The target is eukaryotic translation initiation factor 1 (eIF1), a small protein that helps the ribosome select start codons. The site spans helices and their neighbouring loops, mixing hydrophobic side chains with charged ones.

Target sequence: MSAIQNLHSFDPFADASKGDDLLPAGTEDYIHIRIQQRNGRKTLTTVQGIADDYDKKKLVKAFKKKFACNGTVIEHPEYGEVIQLQGDQRKNICQFLVEIGLAKDDQLKVHGF

The binder is an antibody Fv, with heavy (HC) and light (LC) chains numbered sequentially along each chain.

Starting design: VH: DVQLQESGPSLVKPSQTLSLTCSVTGDSSTFEAWSWIRKFPGNRLEYMGYVNFRGKTGYNPSLKSRISITRDTSKNQYYLDLNSVTTEDTATYYCANQTGEYWGQGTLVTVSA VL: DIVLTQSPATLSVTPGNSVSLSCRASQSVSDILHWYQQKSHESPRLLIKYTDMLQSGIPSRFSGSGSGTDFTLSINSVETEDFGMYFCQQDRGSVATFGGGTKLEIK

Modelled complex:
Amino acid sequence: MSAIQNLHSFDPFADASKGDDLLPAGTEDYIHIRIQQRNGRKTLTTVQGIADDYDKKKLVKAFKKKFACNGTVIEHPEYGEVIQLQGDQRKNICQFLVEIGLAKDDQLKVHGF
Amino acid sequence: DVQLQESGPSLVKPSQTLSLTCSVTGDSSTFEAWSWIRKFPGNRLEYMGYVNFRGKTGYNPSLKSRISITRDTSKNQYYLDLNSVTTEDTATYYCANQTGEYWGQGTLVTVSA
Amino acid sequence: DIVLTQSPATLSVTPGNSVSLSCRASQSVSDILHWYQQKSHESPRLLIKYTDMLQSGIPSRFSGSGSGTDFTLSINSVETEDFGMYFCQQDRGSVATFGGGTKLEIK
Repeated sequence: MSAIQNLHSFDPFADASKGDDLLPAGTEDYIHIRIQQRNGRKTLTTVQGIADDYDKKKLVKAFKKKFACNGTVIEHPEYGEVIQLQGDQRKNICQFLVEIGLAKDDQLKVHGF
Repeated sequence: DVQLQESGPSLVKPSQTLSLTCSVTGDSSTFEAWSWIRKFPGNRLEYMGYVNFRGKTGYNPSLKSRISITRDTSKNQYYLDLNSVTTEDTATYYCANQTGEYWGQGTLVTVSA
Repeated sequence: DIVLTQSPATLSVTPGNSVSLSCRASQSVSDILHWYQQKSHESPRLLIKYTDMLQSGIPSRFSGSGSGTDFTLSINSVETEDFGMYFCQQDRGSVATFGGGTKLEIK
């Protein structure tokens, strides 16, 4: 079970501009990056909304290697596959996703501080 | 190590399509995005766009009606097409990976009647 | 688009002296600012990413600092191979942009 409690109030389908600005295919919706602490324990970072035509298991392998952290793909009852990483990886994820051309910075929503 | 080489015509007439090829050799990451950048006379650099490891593209909005970036992964080649050129498109064209770690040598393209 | 203004346009220096090159953004780019060197007839060479992350193979006399809208590239004890053009680039906005460059030349 996911430890992300705020997903129930989340709307993953923000209205995106069509036809005027070209965005990478599969990233037309926002990608949501969240942090969560569990009972004062280790911080977790979740990544939701990466398009289904990306292989999230391969992406997690790359994240784990690049960020030197643990990670997995979890199944969320409402939102499907969500990437979960140990630690506060919010900045690292944003940088990596832009660098590999999966997203632009304005397609990323970072939650929590 | 990774080497990039731009190739294509050095002279293009106004209203025609400028077409360039970037050939990539050596060991590259499977999660690369490849970019085109140009340098105008007077040392102004302009980011043109990219194609990522899944074939998805992002373009500079100032060029979006005229630009196409495509790839042939079997040849490890990346292509720039810029339609309807004018003398203001005269520049040195570079391909590079999105992280900026590797650049081609650049190719000067002159647009002239 | 986010405009990057580099100053000075030309900086003359005697080898062995230290210099600072300025890059100012029209709006905040957080720390997503990168520095490139380009010598005559060569391709750009990445020096620093994300304000202060020195890239592999770049001499330690290069350093970067700043945040938000004001950024600096510093070169301690300039060497003769350091002369050339220096560009800043931001990648925070919807499109990456470059500064107009600073020419570092021998005094």

All structures and binding effects here are computed, with none measured. Initially, the HC loops cover the target's D53, Y54, K58, L59, A62 and E99 through G101, while the LC reaches K91, Q95, E99 and D105. Each round modifies the best design so far, called the parent.

## Round 1: LC 92 and 96

The changes are LC R92Y and A96T. R92 lies against the target's D105 and forms a salt bridge with it, while A96 has no consistent contact. What this variant does to predicted binding, relative to the parent, is reduce it sharply.

No reliable pose emerges, so there are no new contacts to inspect. Losing the charge pair could hurt, but so could a bulkier residue at LC 96. Neither change is kept.

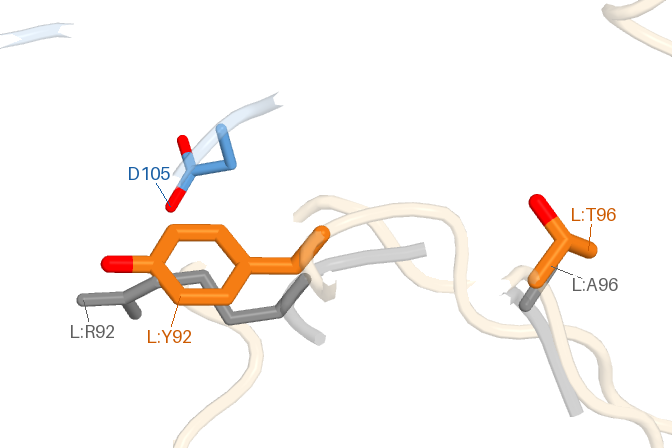
LC R92Y and A96T overlaid on the parent's pose near target D105, with old side chains in gray, new ones in orange and target residues in blue. Only one of the repeated predictions is pictured each time, with dashes for its possible hydrogen bonds; the text follows the consensus of the predictions, so the two can differ.

## Round 2: HC 54 and LC 92

LC R92Y returns, paired with HC R54I. The HC arginine hydrogen-bonds to the backbone of target D53 and rests on Y54. Introduced into the parent, the pair produces a predicted gain in binding.

HC I54 packs against both D53 and Y54, and LC Y92 lies against D105. Close packing may serve these spots better than flexible arginines do, even beside acidic residues. Both changes carry forward, and evidently the model can do without the D105 salt bridge.

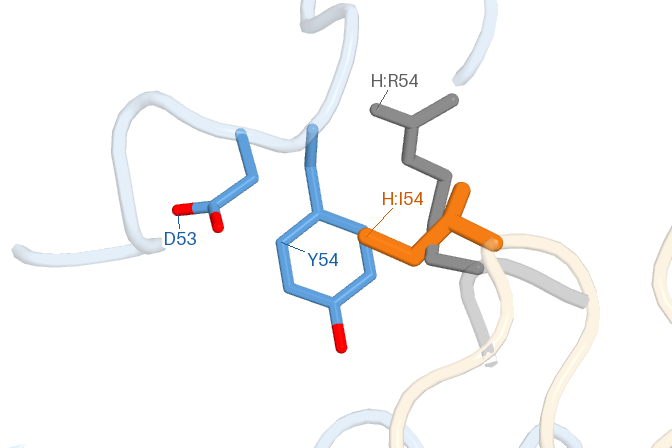
HC R54I beside target D53 and Y54.

## Round 3: LC 32 and 92

LC I32T and Y92P alter residues that both lean on target D105. With these changes, modelled binding comes out much weaker than for the parent.

The complex cannot be placed with confidence. Proline removes the aromatic ring and constrains the CDR-L3 backbone, making it a plausible culprit, though threonine may contribute. The parent stays.

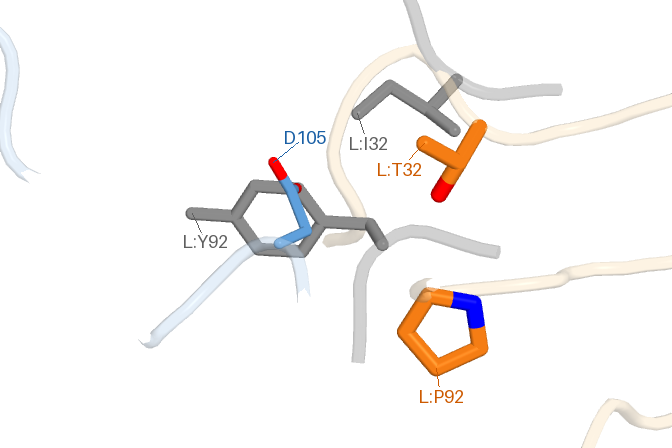
LC Y92P and I32T near target D105.

## Round 4: HC 54 and LC 51

HC I54R restores arginine where isoleucine touches target D53 and Y54. LC T51V alters a residue without a stable contact. The effect on predicted binding is a large reduction, and the variant is dropped.

There is no dependable pose. As in round 1, HC R54 is combined with LC Y92, which hints that isoleucine matters in this background. Each variant carries another change, however, so this remains an inference.

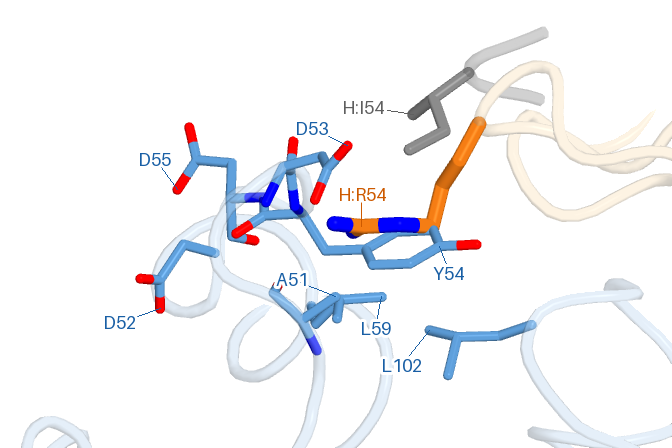
HC I54R overlaid on the parent's pose, with target residues including D53, Y54, L59 and L102.

## Round 5: LC 31 and 94

LC D31S replaces the salt-bridge partner of target K91, and LC S94D replaces a serine that grazes K104 and D106. Together they produce a heavy loss in computed binding.

The model settles on no clear arrangement. Serine cannot preserve the charge pair, and the new aspartate may be repelled by D106 despite the nearby lysine. Both are discarded.

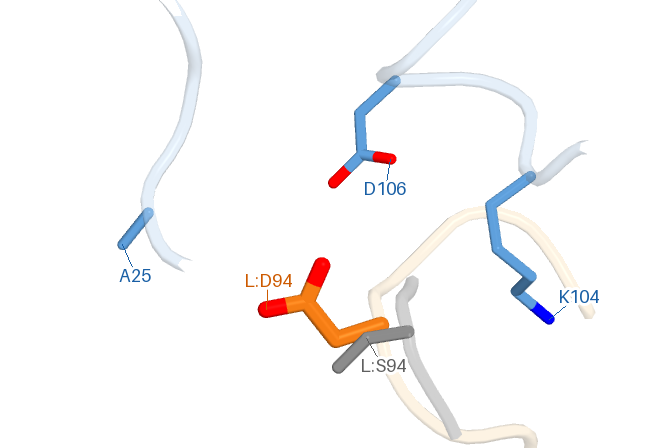
LC S94D with target A25, K104 and D106.

## Round 6: HC 30, 56 and 98, LC 94

This round combines HC T30N, K56S and Q98D with LC S94E. HC K56 pairs with target D53 and packs on Y54, HC Q98 rests on E99, LC S94 skims K104 and D106, and HC T30 has no regular partner. Predicted binding comes out far weaker, so the parent stands.

No trustworthy pose is available. Electrostatics offers a likely explanation, since the variant removes a lysine from beside D53 and adds acids near E99 and D106.

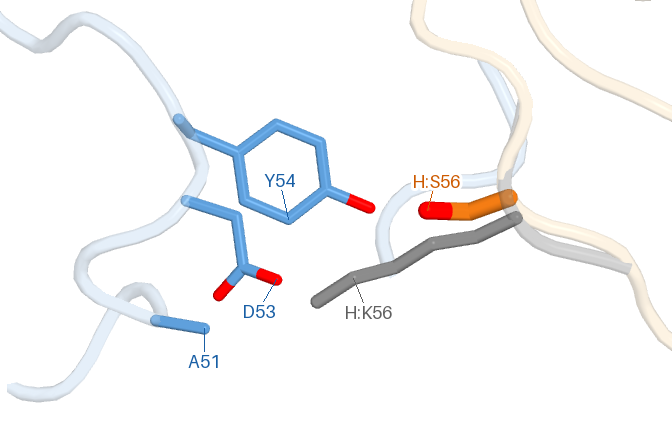
HC K56S overlaid on the parent's pose near target A51, D53 and Y54.

## Round 7: HC 53 and 56, LC 92 and 94

Here HC F53L and K56S join LC Y92F and S94T. HC F53 touches target Y54 and I100, HC K56 engages D53 and Y54, LC Y92 lies on D105, and LC S94 brushes K104 and D106. What the set does to modelled binding is lower it substantially.

The pose is again uncertain. K56S is shared with round 6, which casts suspicion on losing that lysine, but removing the HC 53 ring could also loosen packing. Nothing is retained.

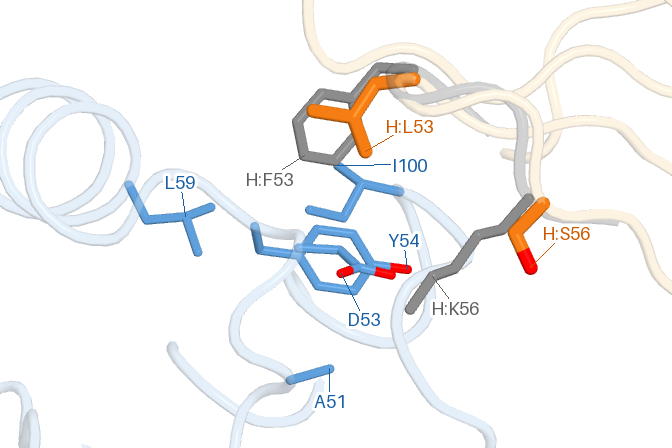
HC F53L and K56S near target residues including D53, Y54 and I100.

## Round 8: HC 53 and 98

HC F53Y adds a hydroxyl to the ring contacting target Y54 and I100, while HC Q98L replaces the glutamine against E99. Introduced into the parent, they produce a gain in predicted binding, and both are kept.

Y53 preserves the ring's contacts, and L98 only lightly touches V98 through G101. Elsewhere, HC F31 gains target F96, while HC Y50 loses G101 and LC D31 loses its salt bridge to K91. The Fv may be settling into better hydrophobic packing, though neither change can be credited alone.

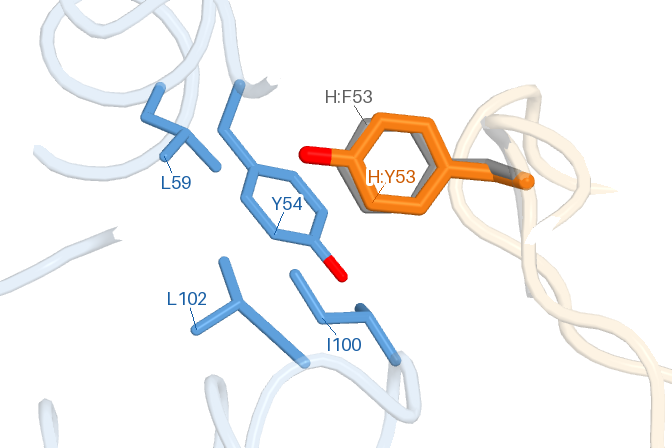
HC F53Y with target Y54, L59, I100 and L102.

## Round 9: HC 99

HC T99A trims a CDR-H3 residue that sits against target E99. With this change, computed binding comes out stronger than for the parent, so it carries forward.

Alanine still touches E99. Meanwhile, framework residue LC K49 forms a salt bridge with E99, and HC Y50 regains G101. The gain belongs to this single change, probably because a smaller side chain lets its neighbours approach the target.

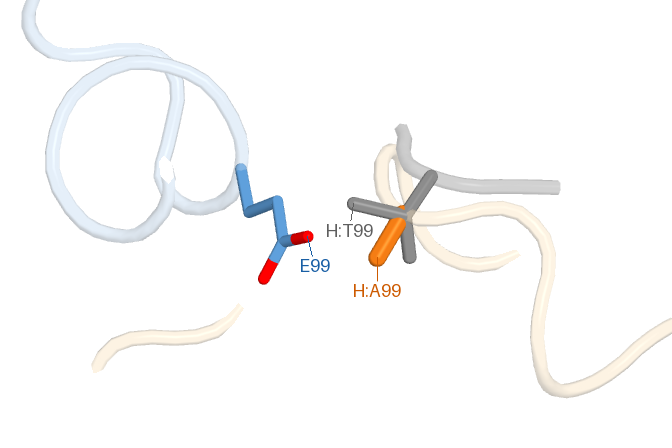
HC T99A beside target E99.

## Round 10: HC 56 and 98, LC 50 and 92

The changes are HC K56W and L98N plus LC Y50L and Y92N. HC K56 holds target D53 and Y54, and HC L98 skirts V98 through G101. LC Y50 packs on Q95 and hydrogen-bonds to E99, while LC Y92 covers D105. The predicted effect is a steep drop in binding.

No convincing pose results. Tryptophan cannot replace the salt bridge, nor leucine the hydrogen bond, so several losses may add up. The parent is unchanged.

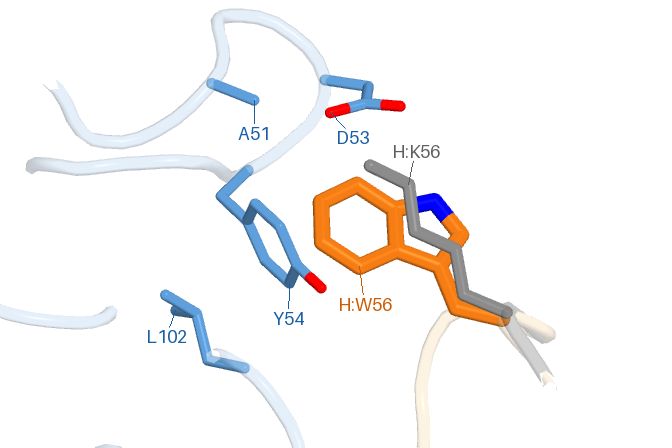
HC K56W overlaid on the parent's pose near target A51, D53, Y54 and L102.

## Round 11: HC 33, 56 and 99, LC 50

HC A33W and A99W enlarge alanines that touch target I100 and E99, respectively. HC K56V replaces the partner of D53 and Y54, and LC Y50K that of Q95 and E99. These produce a large loss in modelled binding and are set aside.

The model finds no secure placement. Tryptophans probably crowd spaces that suit alanine, although the other changes also remove established contacts.

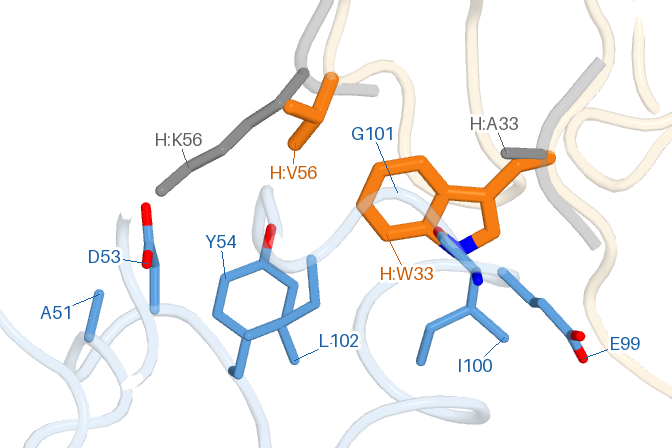
HC A33W and K56V overlaid on the parent's pose, with target residues including D53, Y54 and I100.

## Round 12: HC 30, LC 30, 32 and 93

HC T30E accompanies LC S30G, I32S and G93S. Of the old residues, only LC I32 makes a consistent contact, against target D105. Predicted binding comes out stronger than for the parent, and all four carry forward.

HC E30 forms a salt bridge with K58, and LC S32 hydrogen-bonds to D105. LC S93 grazes K104 and D106, while LC G30 has no steady partner. The backbone of LC Y92 now hydrogen-bonds to the backbones of D105 and D106. A small polar residue at LC 32 may let CDR-L3 move closer, with the new bonds outweighing LC D91's unfavorable approach to D105. The individual contributions are unresolved.

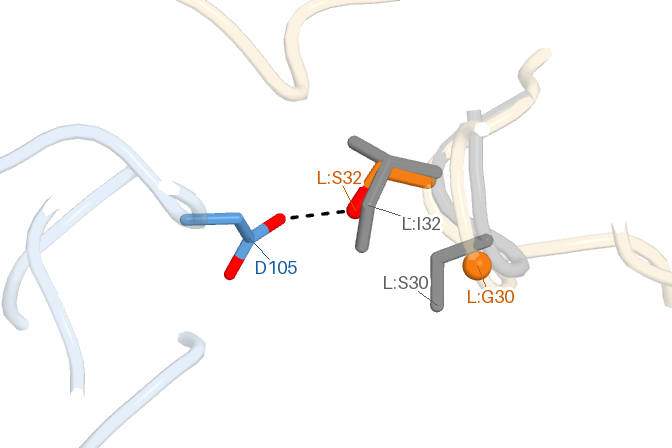
LC I32S and S30G with target D105.

## Round 13: HC 50, 52 and 54, LC 91

HC Y50L, N52F and I54N are combined with LC D91G. HC Y50 and N52 touch target G101, with N52 also hydrogen-bonding to its backbone and to Y54. HC I54 packs on D53 and Y54, and LC D91 sits near the like-charged D105. What the variant does to computed binding is weaken it greatly.

L50 loses contact, F52 touches G101 without the hydrogen bonds, and N54 bonds to D53 but leaves Y54. HC A33 and Y53 both lose I100, and HC F31 trades F96 for Y54. This disruption of the centre apparently outweighs removing the LC 91 charge and gaining a salt bridge from HC D27 to target K65. The parent remains.

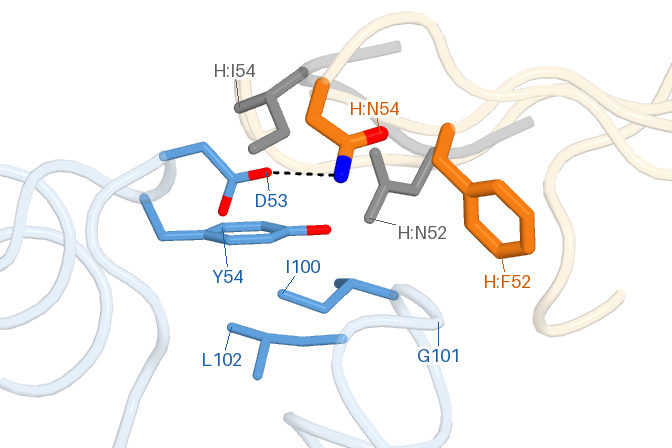
HC N52F and I54N with target D53, Y54, I100, G101 and L102.

## Round 14: HC 30, 54 and 99, LC 93

HC E30D, I54K and A99S come with LC S93T. In the same order, the old residues pair with target K58, pack on D53 and Y54, touch E99, and brush K104 and D106. The combination produces a predicted loss in binding and is not kept.

HC D30 no longer engages K58, perhaps because aspartate is too short. HC K54 touches Y54 and bonds to the D53 backbone, like the original arginine, without forming a salt bridge. HC S99 and LC T93 keep similar contacts. HC Y50 gains K104, but HC F31 loses F96, which may add to the cost.

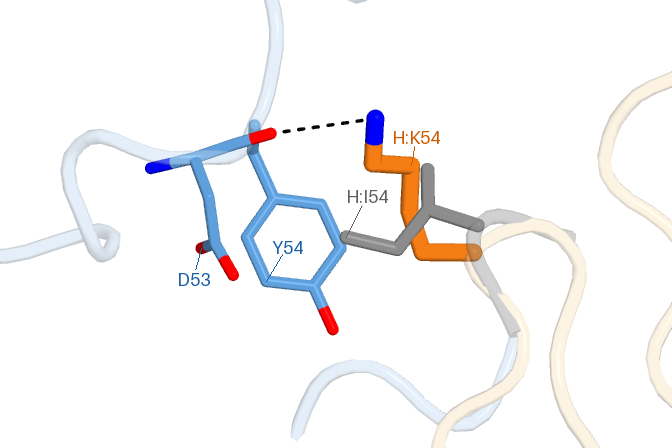
HC I54K beside target D53 and Y54.

## Round 15: HC 98 and 99, LC 32 and 92

HC L98D and A99T alter residues beside target E99. LC S32I replaces the serine bonded to D105, and LC Y92L replaces the tyrosine that packs and backbone-bonds with D105 and D106. Modelled binding comes out far weaker, and the parent is retained.

No reliable pose is found. The variant undoes changes from rounds 9 and 12 and, like round 6, puts an acid near E99, so several causes are plausible.

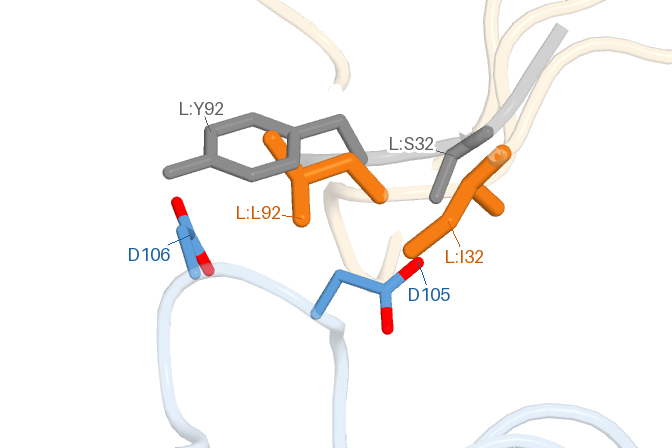
LC Y92L and S32I overlaid on the parent's pose near target D105 and D106.

## What the target wants

The best design comes from round 12, with a confidently modelled interface and far better predicted binding than the start. It carries HC T30E, F53Y, R54I, Q98L and T99A, plus LC S30G, I32S, R92Y and G93S.

Final design: VH: DVQLQESGPSLVKPSQTLSLTCSVTGDSSEFEAWSWIRKFPGNRLEYMGYVNYIGKTGYNPSLKSRISITRDTSKNQYYLDLNSVTTEDTATYYCANLAGEYWGQGTLVTVSA VL: DIVLTQSPATLSVTPGNSVSLSCRASQSVGDSLHWYQQKSHESPRLLIKYTDMLQSGIPSRFSGSGSGTDFTLSINSVETEDFGMYFCQQDYSSVATFGGGTKLEIK

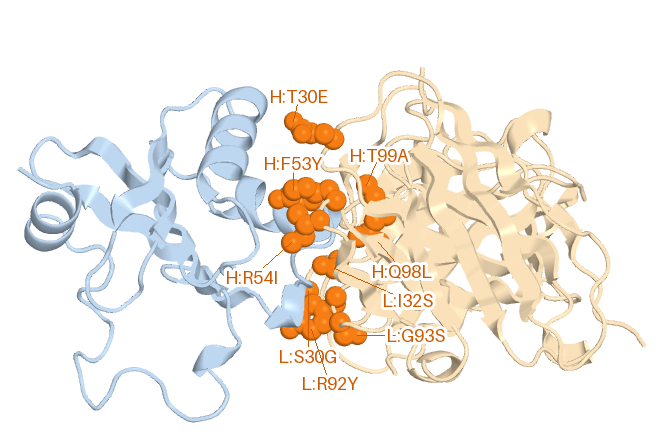
The whole final complex, with the target in pale blue, the binder in pale orange and side chains that differ from the start as orange spheres.

The predictions favor hydrophobic packing at the centre: HC F31 against target K58, L59, A62 and F96, HC Y53 against Y54 and I100, and HC I54 against D53 and Y54. Beside these, HC Y50 covers G101 and HC N52 supplies hydrogen bonds to Y54 and G101. Small residues suit HC 33 and 99, and leucine is accommodated at HC 98.

Around that centre, they favor well-placed charged and polar partners: HC E30 for K58, HC K56 for D53, LC K49 and Y50 for E99, and LC S32 with the LC Y92 backbone for the D105 region.

They argue against adding acids at HC 98 or LC 94, putting bulk at HC 33 or 99, using proline at LC 92, or giving up HC N52 or K56. Those warnings are tentative because they come from combined changes. Only HC T99A is tested alone.